Engineer: The target is a helix-turn-helix domain-containing protein, possibly just one domain of it. The site is a mostly helical surface, and the binder is an antibody Fv.

Target: MEIISISVKVFDTLAKRVEDIEEKAERLYRRQEDLGLKKWLDNQDVCEILDITKRTLQSYREKGLLPYSRIEHKIRYKQEDVQKLLQSSAHQSKKM

Starting design: VH: EVQLVQSGAEVKKPGASVKVSCKASGYTLQSRMIHWVRQAPGQGLEWIGGIHPFYGLRVYRRKFQGRVTMTADTSTSTVYMELSSLRSEDTAVYYCARQSRYKYLDVWGQGTLVTVSS VL: DVQVTQSPSSLSASVGDRVTITCRSSQSLLELFESYDFSWYLHKPGKAPQLLIYETSKRASGVPDRFSGSGSGTDFTLTISSLQPEDFATYYCMQSFLGLSQFGQGTKVEIK

Backbone model:
Amino acid sequence: MEIISISVKVFDTLAKRVEDIEEKAERLYRRQEDLGLKKWLDNQDVCEILDITKRTLQSYREKGLLPYSRIEHKIRYKQEDVQKLLQSSAHQSKKM
Amino acid sequence: EVQLVQSGAEVKKPGASVKVSCKASGYTLQSRMIHWVRQAPGQGLEWIGGIHPFYGLRVYRRKFQGRVTMTADTSTSTVYMELSSLRSEDTAVYYCARQSRYKYLDVWGQGTLVTVSS
Amino acid sequence: DVQVTQSPSSLSASVGDRVTITCRSSQSLLELFESYDFSWYLHKPGKAPQLLIYETSKRASGVPDRFSGSGSGTDFTLTISSLQPEDFATYYCMQSFLGLSQFGQGTKVEIK
């Protein structure tokens, strides 16, 4: 087992990069709102929309059926990707 | 009591559009999906699509993609279905129905007869 | 191909008869999306459809005990144990998943 030592300077660099990412994320969020673009959804939102369990939602992530992002240690979904999944499922029911 | 009350019968010419309203009462409109289902004379029930008023998400059956638009006005607790480029085959009774907790249609509107004839 | 197929398309029966209606859904959709619900509706001319059975086997409020639903996987059944005069109607199964609702083609139950 190796122990990784991090100098104060390396730690400060990592902290600065995290701060920069947070700032960029906030700007993208504000730009999305200003342009009327789709909002981000959490696991609970998607489970409600799709009427699925969190286990099924995890399966969708693993299968690549629903794209996701991890922001600040939390899983987030674009509303437009959820919309695409809904619509693609409806198109698979061509005949009755 | 939960109710869905639809707008009255419509007579339209081919090529026109029709917009049917569905007013909800007894629950918060935005909390549930509203589906639209039609029945043409001599035919079975045909699902058209649905709208989730809170998230603004819409799903349409492929057959209707490009001709149907569903909208919601939460201030009046009303959803709308607009079907354009009408044909005689679109003559049907159109129903709105509420999805109970995402899986089944528990409350139905009374139906709206749309007649497309020249 | 995705289909919900319902059989029979019609049947003739007498009051007191046991009636069975079946629906079959697509296995490929079940495997792909892993989430579904199955429900049954009664529809009479001039009236809105009425929910009978939800979540495969649960009776909706006010639905008599003679109506029962069962099934698993892709095969689902509605049974009317002793047909009553008010039960002559058209019955539809419906499968729901991911906001999609698919109806079977219907079964018209007529008086013999």
């Amino acid at each position: 087992m190796e122990i990784i030592s991090i100098s104060v300077k390396v730690f400060d660099t990592l902290a600065k990069r995290v701060e920069d990412i947070e700032e960029k994320a906030e700007r993208l969020y504000r730009r999305q709102e200003d342009l009327g673009l789709k909002k981000w959804l959490d696991n609970q939102d998607v489970c409600e929309i799709l009427d699925i369990t969190k286990r099924t939602l995890q399966s969708y992530r693993e299968k690549g059926l629903l794209p996701y992002s991890r922001i600040e240690h939390k899983i987030r979904y674009k509303q437009e990707d959820v919309q695409k999944l809904l619509q693609s499922s409806a198109h698979q029911s061509k005949k009755m | 009591e939960v109710q869905l009350v639809q707008s009255g019968a419509e007579v339209k010419k081919p090529g026109a559009s029709v917009k049917v309203s569905c007013k909800a009462s007894g629950y918060t409109l935005q909390s549930r999906m509203i589906h639209w289902v039609r029945q043409a004379p001599g035919q079975g029930l045909e699902w058209i699509g649905g709208i989730h008023p809170f998230y603004g998400l819409r799903v349409y059956r492929r057959k209707f993609q490009g001709r149907v638009t569903m909208t919601a006005d939460t201030s009046t607790s009303t959803v709308y279905m607009e079907l354009s480029s009408l044909r005689s085959e679109d003559t049907a009774v159109y129903y709105c129905a509420r999805q109970s907790r995402y899986k089944y249609l528990d409350v139905w509107g009374q139906g709206t007869l749309v007649t497309v004839s020249s | 191909d995705v289909q919900v197929t319902q059989s029979p398309s019609s049947l003739s029966a007498s009051v007191g008869d046991r009636v069975t209606i079946t629906c079959r859904s697509s296995q490929s959709l079940l495997e792909l999306f892993e989430s579904y619900d199955f429900s049954w509706y009664l529809h009479k001319p001039g009236k809105a459809p009425q929910l009978l059975i939800y979540e495969t086997s649960k009776r909706a409020s006010g639905v008599p005990d003679r109506f029962s639903g069962s099934g698993s996987g892709t095969d689902f059944t509605l049974t009317i144990s002793s047909l009553q005069p008010e039960d002559f109607a058209t019955y539809y199964c419906m499968q729901s998943f991911l906001g999609l609702s698919q109806f079977g083609q219907g079964t018209k139950v007529e008086i013999k």

Analyst: All structures and outcomes here are computed, not measured. H: and L: mark the binder's heavy and light chains, target residues have no prefix, and numbering is sequential along each chain. Each mutant is compared with the parent sequence, the best design so far.

Engineer: Would swapping the parent sequence for the H:Tyr55→Leu mutant improve our hit?

Analyst: No, a large predicted setback. This CDR-H2 tyrosine rests against Leu41, Asp45 and Ile49 and hydrogen-bonds to Asp45 and Glu48. Leucine has neither ring nor hydroxyl, a plausible cause, though the mutant cannot be placed reliably.

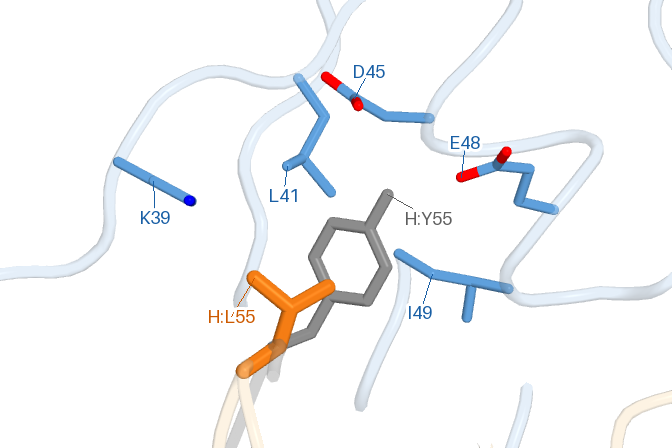
H:Tyr55→Leu laid onto the earlier pose near Leu41, Asp45, Glu48 and Ile49, with the old side chain gray, the new orange and target residues blue. Each close-up shows one of several predicted models, with close polar atoms joined by dashes; some don't hold up in repeat predictions, and the text doesn't count them.

Engineer: Pick the word for binding with H:Tyr102→His: stronger or weaker?

Analyst: Stronger, by prediction, so it joins the parent sequence. Both residues only graze Asp51 from CDR-H3, so local contacts don't explain it. The pose shifts, with H:Phe54 reaching Tyr29 and H:Arg62 hydrogen-bonding to the His91 backbone.

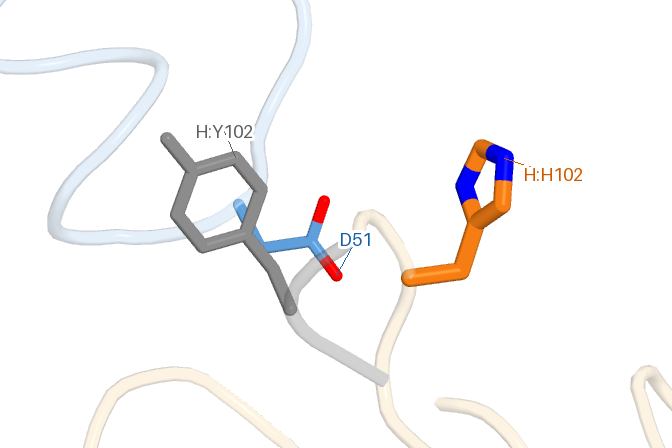
H:Tyr102→His beside Asp51, with the old binder laid onto the new pose.

Engineer: Predict the consequence of L:Leu32→Met for target engagement.

Analyst: Probably no change, so leucine stays. It has no persistent contact here, and methionine only brushes Lys63 and Leu65 from CDR-L1, apparently burying little surface.

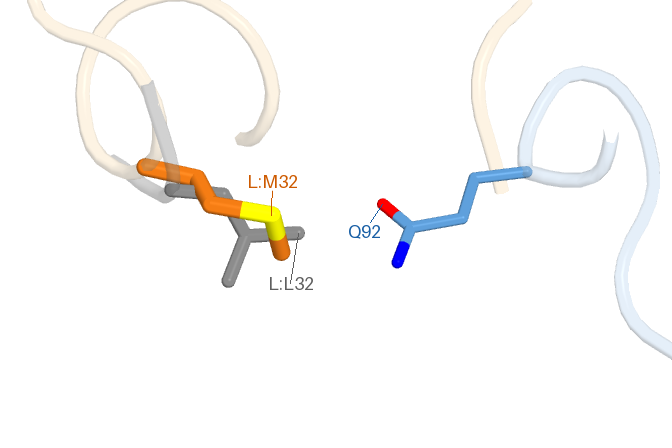
L:Leu32→Met shown with Gln92.

Engineer: Label the mutant combining H:Pro53→Tyr, L:Leu98→Met and L:Gln102→Thr as gain, loss or neutral.

Analyst: A predicted loss. In CDR-L3, L:Leu98 nestles against Leu50, Tyr60, Leu85 and Ser89; methionine keeps all but Ser89. Neither H:Pro53 nor its replacement holds a contact, and L:Thr102 gives up a faint one with Gln92. Branched leucine may fit that hydrophobic patch better, but no mutation is isolated.

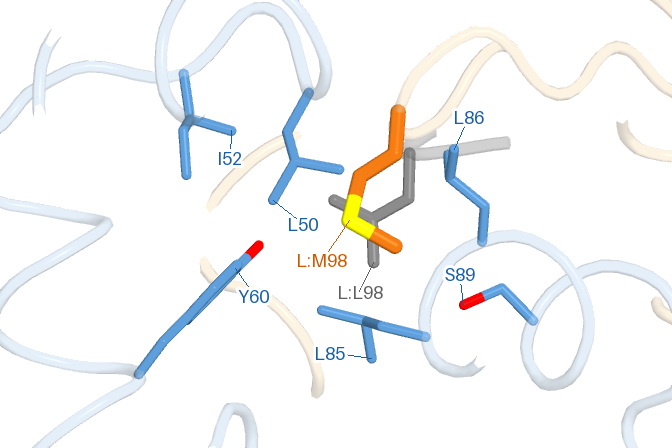
L:Leu98→Met among Leu50, Tyr60, Leu85 and Ser89.

Engineer: Would adopting H:Tyr55→Asn, H:Leu57→Gly and L:Phe33→Trp together improve our hit?

Analyst: No, a large computed setback, with no dependable pose. In the parent sequence, H:Tyr55 and H:Leu57 both cover Ile49, while L:Phe33 meets Ser89 and Met96. Shrinking the first two probably strips away packing, though the bulkier tryptophan could also contribute.

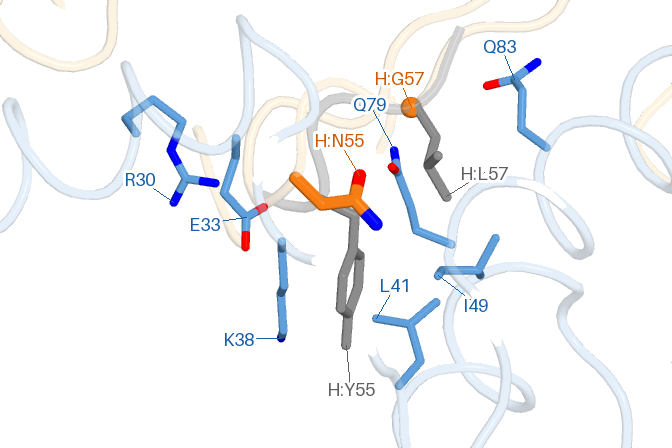
H:Tyr55→Asn and H:Leu57→Gly laid onto the earlier pose near Leu41, Ile49, Gln79 and Gln83.

Engineer: Is binding stronger or weaker with H:Gln30→Thr, H:Phe54→Ala and H:Tyr55→Phe?

Analyst: Weaker, as modelled. The first two lose contact with Glu26 and Tyr29, respectively. H:Phe55 still leans on Leu41 and Ile49 but lacks the hydroxyl to bond with Asp45 and Glu48. That suggests the hydroxyl matters, although any of these losses could be responsible.

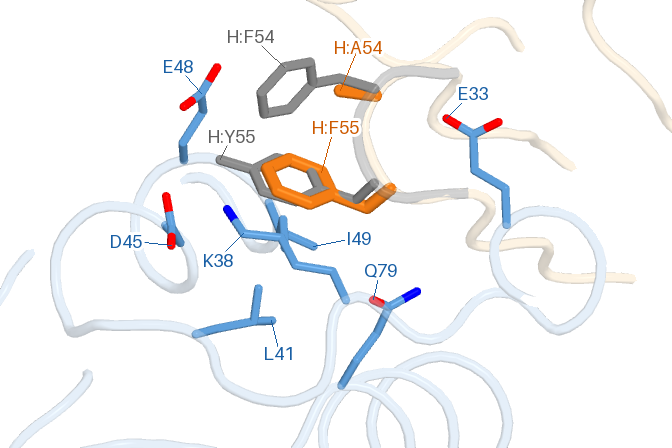
H:Tyr55→Phe and H:Phe54→Ala with Leu41, Asp45, Glu48 and Ile49.

Engineer: What do you predict for engagement with H:Met33→Trp?

Analyst: Probably stronger engagement, and it is carried forward. Methionine has no lasting contact from CDR-H1, whereas tryptophan lies against Leu86 and hydrogen-bonds to the Ile49 backbone. An indole offers both a hydrophobic face and a hydrogen-bond donor, which seems to outweigh H:Phe54 leaving Tyr29 and H:Leu57 leaving Leu86.

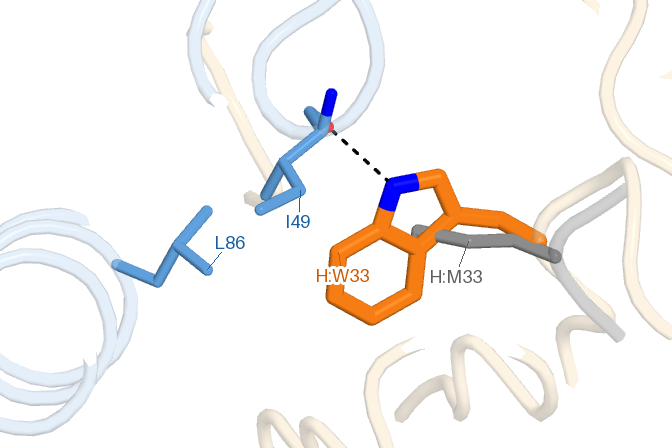
H:Met33→Trp beside Ile49 and Leu86.

Engineer: Is L:Leu100→Tyr a gain, a loss or neutral?

Analyst: Neutral in the predictions, so the parent sequence stands. Either CDR-L3 side chain sits against Ser89 and Ala90, and the larger ring finds no new partner.

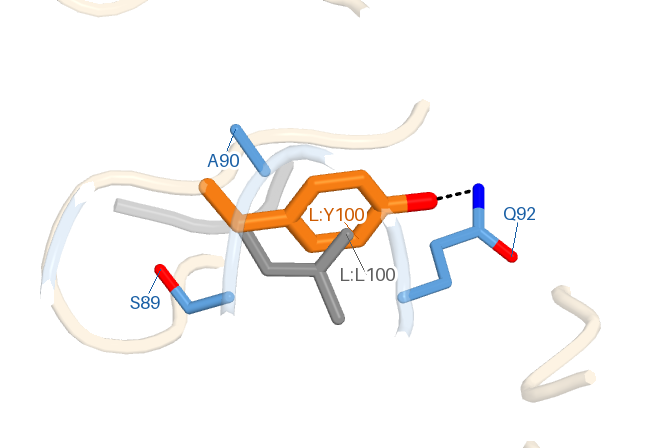
L:Leu100→Tyr near Ser89, Ala90 and Gln92.

Engineer: What do H:Phe54→Gly, L:Gly99→Val and L:Leu100→Tyr together do to affinity?

Analyst: They raise predicted affinity, and all three enter the parent sequence. L:Val99 presses against Leu86, which glycine only skimmed. Neither H:Phe54 nor its replacement holds a contact, and L:Tyr100 keeps Ala90 but not Ser89. Elsewhere, H:Trp33 settles against Ile49 and H:His102 hydrogen-bonds to Asp51. Valine's hydrophobic contact is a plausible contributor, since the tyrosine alone is neutral, but the credit cannot be assigned.

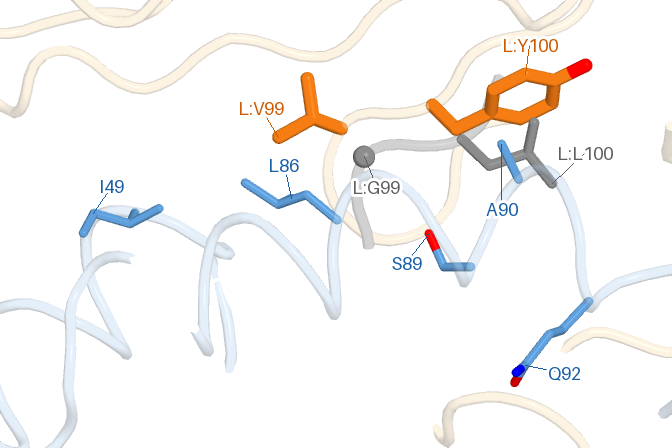
L:Leu100→Tyr and L:Gly99→Val with Ile49, Leu86, Ser89 and Ala90.

Engineer: Would switching to the H:Arg58→His mutant improve our hit?

Analyst: No, it's predicted to be a lateral change. This CDR-H2 position bonds to Gln83 through its backbone. Histidine keeps that bond and adds packing against Gln83, without evident benefit.

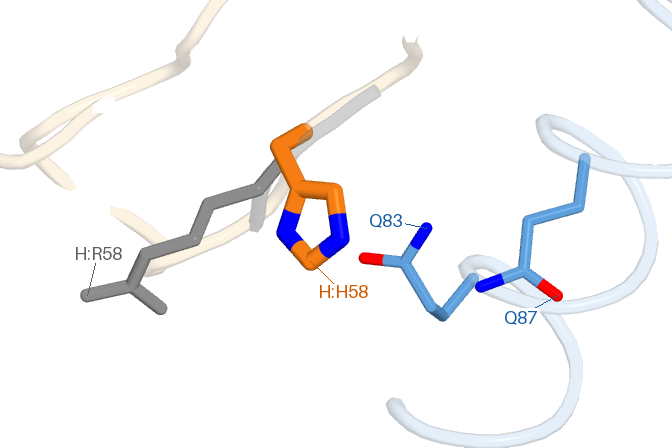
H:Arg58→His near Gln83 and Gln87.

Engineer: And H:Arg58→Thr: stronger or weaker?

Analyst: Neither; expected binding is about equal, so arginine stays. The Gln83 bond survives again, suggesting that the main chain does the work here.

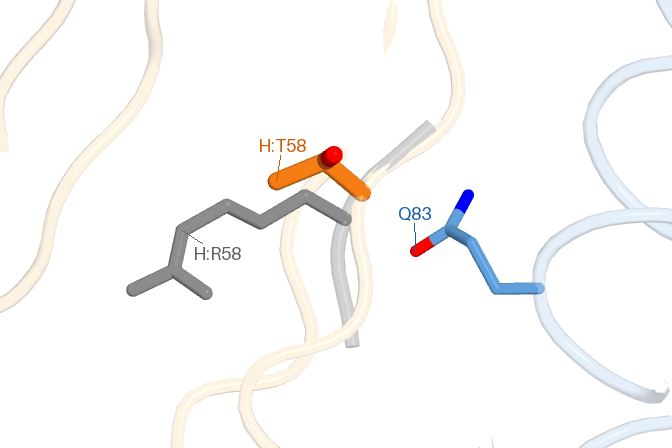
H:Arg58→Thr beside Gln83.

Engineer: Predict how H:Leu57→Arg affects engagement.

Analyst: Probably much weaker engagement. This CDR-H2 leucine fits among Ile49, Gln79, Gln83 and Leu86. Arginine trades that packing for hydrogen bonds to the two glutamines, while H:Tyr55 loses Leu41 and Gln79, and H:Val59 loses Gln87. A long, charged side chain seems to suit this partly hydrophobic spot poorly and to unsettle its neighbours.

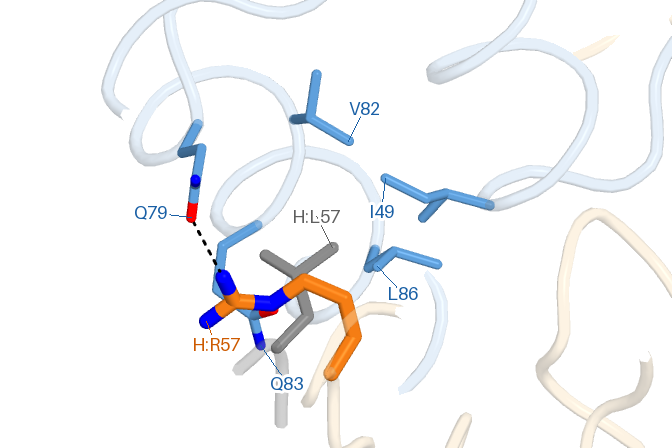
H:Leu57→Arg among Ile49, Gln79, Gln83 and Leu86.

Engineer: Gain, loss or neutral for H:Gly56→Phe?

Analyst: Neutral, as computed, and it isn't kept. A glancing CDR-H2 contact with Gln79 becomes a backbone hydrogen bond, but the ring itself gains no steady packing.

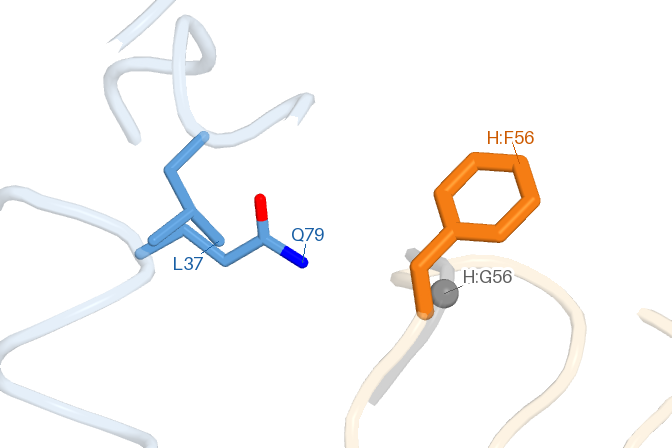
H:Gly56→Phe with Leu37 and Gln79.

Engineer: What happens to affinity with H:Arg101→Asp, L:Phe33→Val and L:Val99→Trp?

Analyst: Predicted affinity falls sharply. In CDR-L1, L:Val33 loses phenylalanine's Ser89 contact and backbone bond to Tyr60. L:Trp99 adds bulk yet reaches only Leu86, as valine does. H:Asp101, like arginine, just grazes Asp51, but may repel it. H:His102 also lets go of Asp51, and H:Trp33 loses its Ile49 packing. Any of the three mutations could contribute.

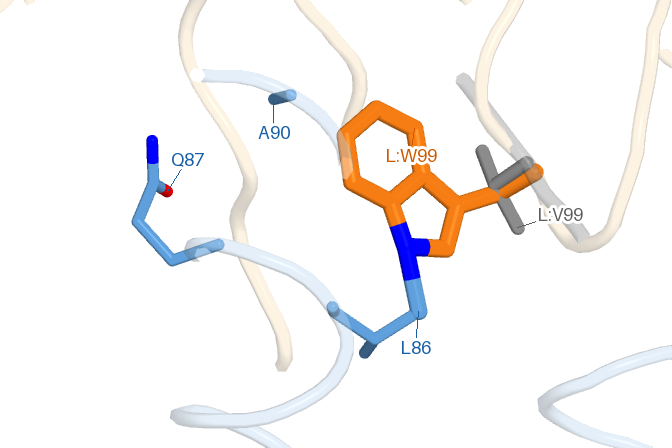
L:Val99→Trp near Leu86, Gln87 and Ala90, with the old binder laid onto the new pose.

Engineer: Would the L:Gln27→Tyr mutant improve on the parent sequence?

Analyst: No, the modelled change is lateral. Neither side chain engages the target steadily from this CDR-L1 position.

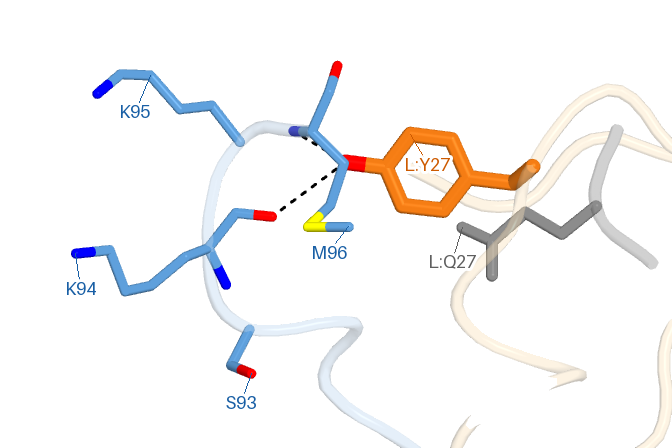
L:Gln27→Tyr with Ser93, Lys94, Lys95 and Met96.

Engineer: Pick the word for L:Leu32→Tyr: stronger or weaker?

Analyst: Neither; predicted binding is about equal, and leucine remains. In this parent sequence it touches Met96, while tyrosine touches Leu65 instead, apparently an even exchange of hydrophobic contacts.

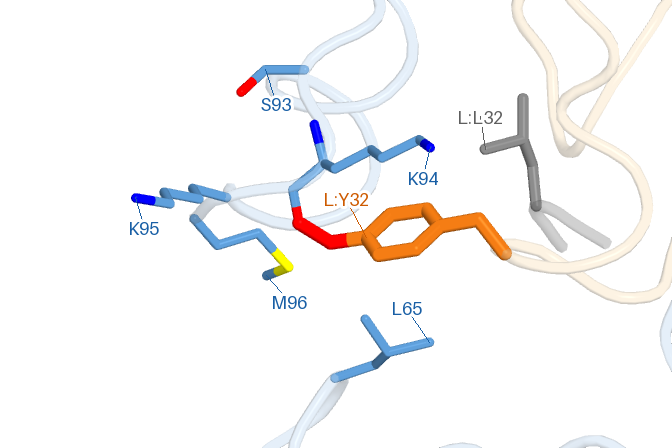
L:Leu32→Tyr with Leu65 and Met96.

Engineer: Which design ranks best overall?

Analyst: The one carrying H:Met33→Trp, H:Phe54→Gly, H:Tyr102→His, L:Gly99→Val and L:Leu100→Tyr. Its predicted binding is far better than the starting design's, and its interface is modelled with confidence.

Final design: VH: EVQLVQSGAEVKKPGASVKVSCKASGYTLQSRWIHWVRQAPGQGLEWIGGIHPGYGLRVYRRKFQGRVTMTADTSTSTVYMELSSLRSEDTAVYYCARQSRHKYLDVWGQGTLVTVSS VL: DVQVTQSPSSLSASVGDRVTITCRSSQSLLELFESYDFSWYLHKPGKAPQLLIYETSKRASGVPDRFSGSGSGTDFTLTISSLQPEDFATYYCMQSFLVYSQFGQGTKVEIK

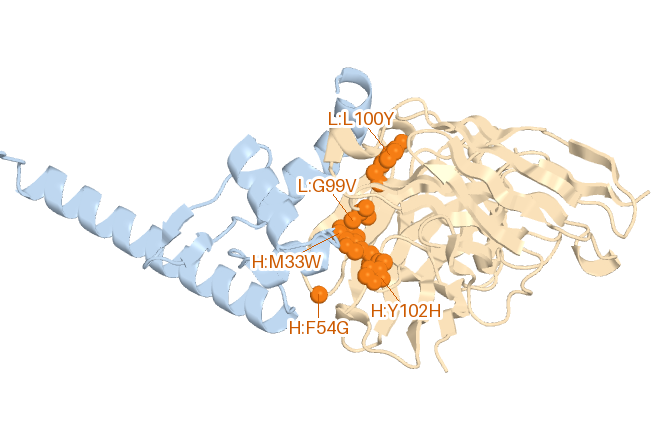
The whole final complex, with the target pale blue, the binder pale orange and side chains that differ from the start as orange spheres.

Engineer: So what does this target want from a binder?

Analyst: The predictions favor hydrophobic cover for Ile49 and Leu86, supplied by H:Trp33 and H:Leu57, with compact L:Val99 also on Leu86. Alongside, they favor H:Tyr55, whose ring packs while its hydroxyl can bond to Asp45. L:Leu98 on Leu50, Tyr60 and Leu85, and aromatic L:Phe33 by Ser89, look worth keeping, though the evidence for both, as for L:Val99, comes from combined mutations. Polar partners complete the interface: H:His102 and positive H:Lys103 at Asp51, and negative L:Glu34 at Lys63.

The replacements tried at H:Gly56, H:Arg58, L:Gln27 and L:Leu32 make little computed difference. The predictions argue against removing the ring of H:Tyr55 or putting arginine in place of H:Leu57, where new hydrogen bonds do not appear to repay lost packing.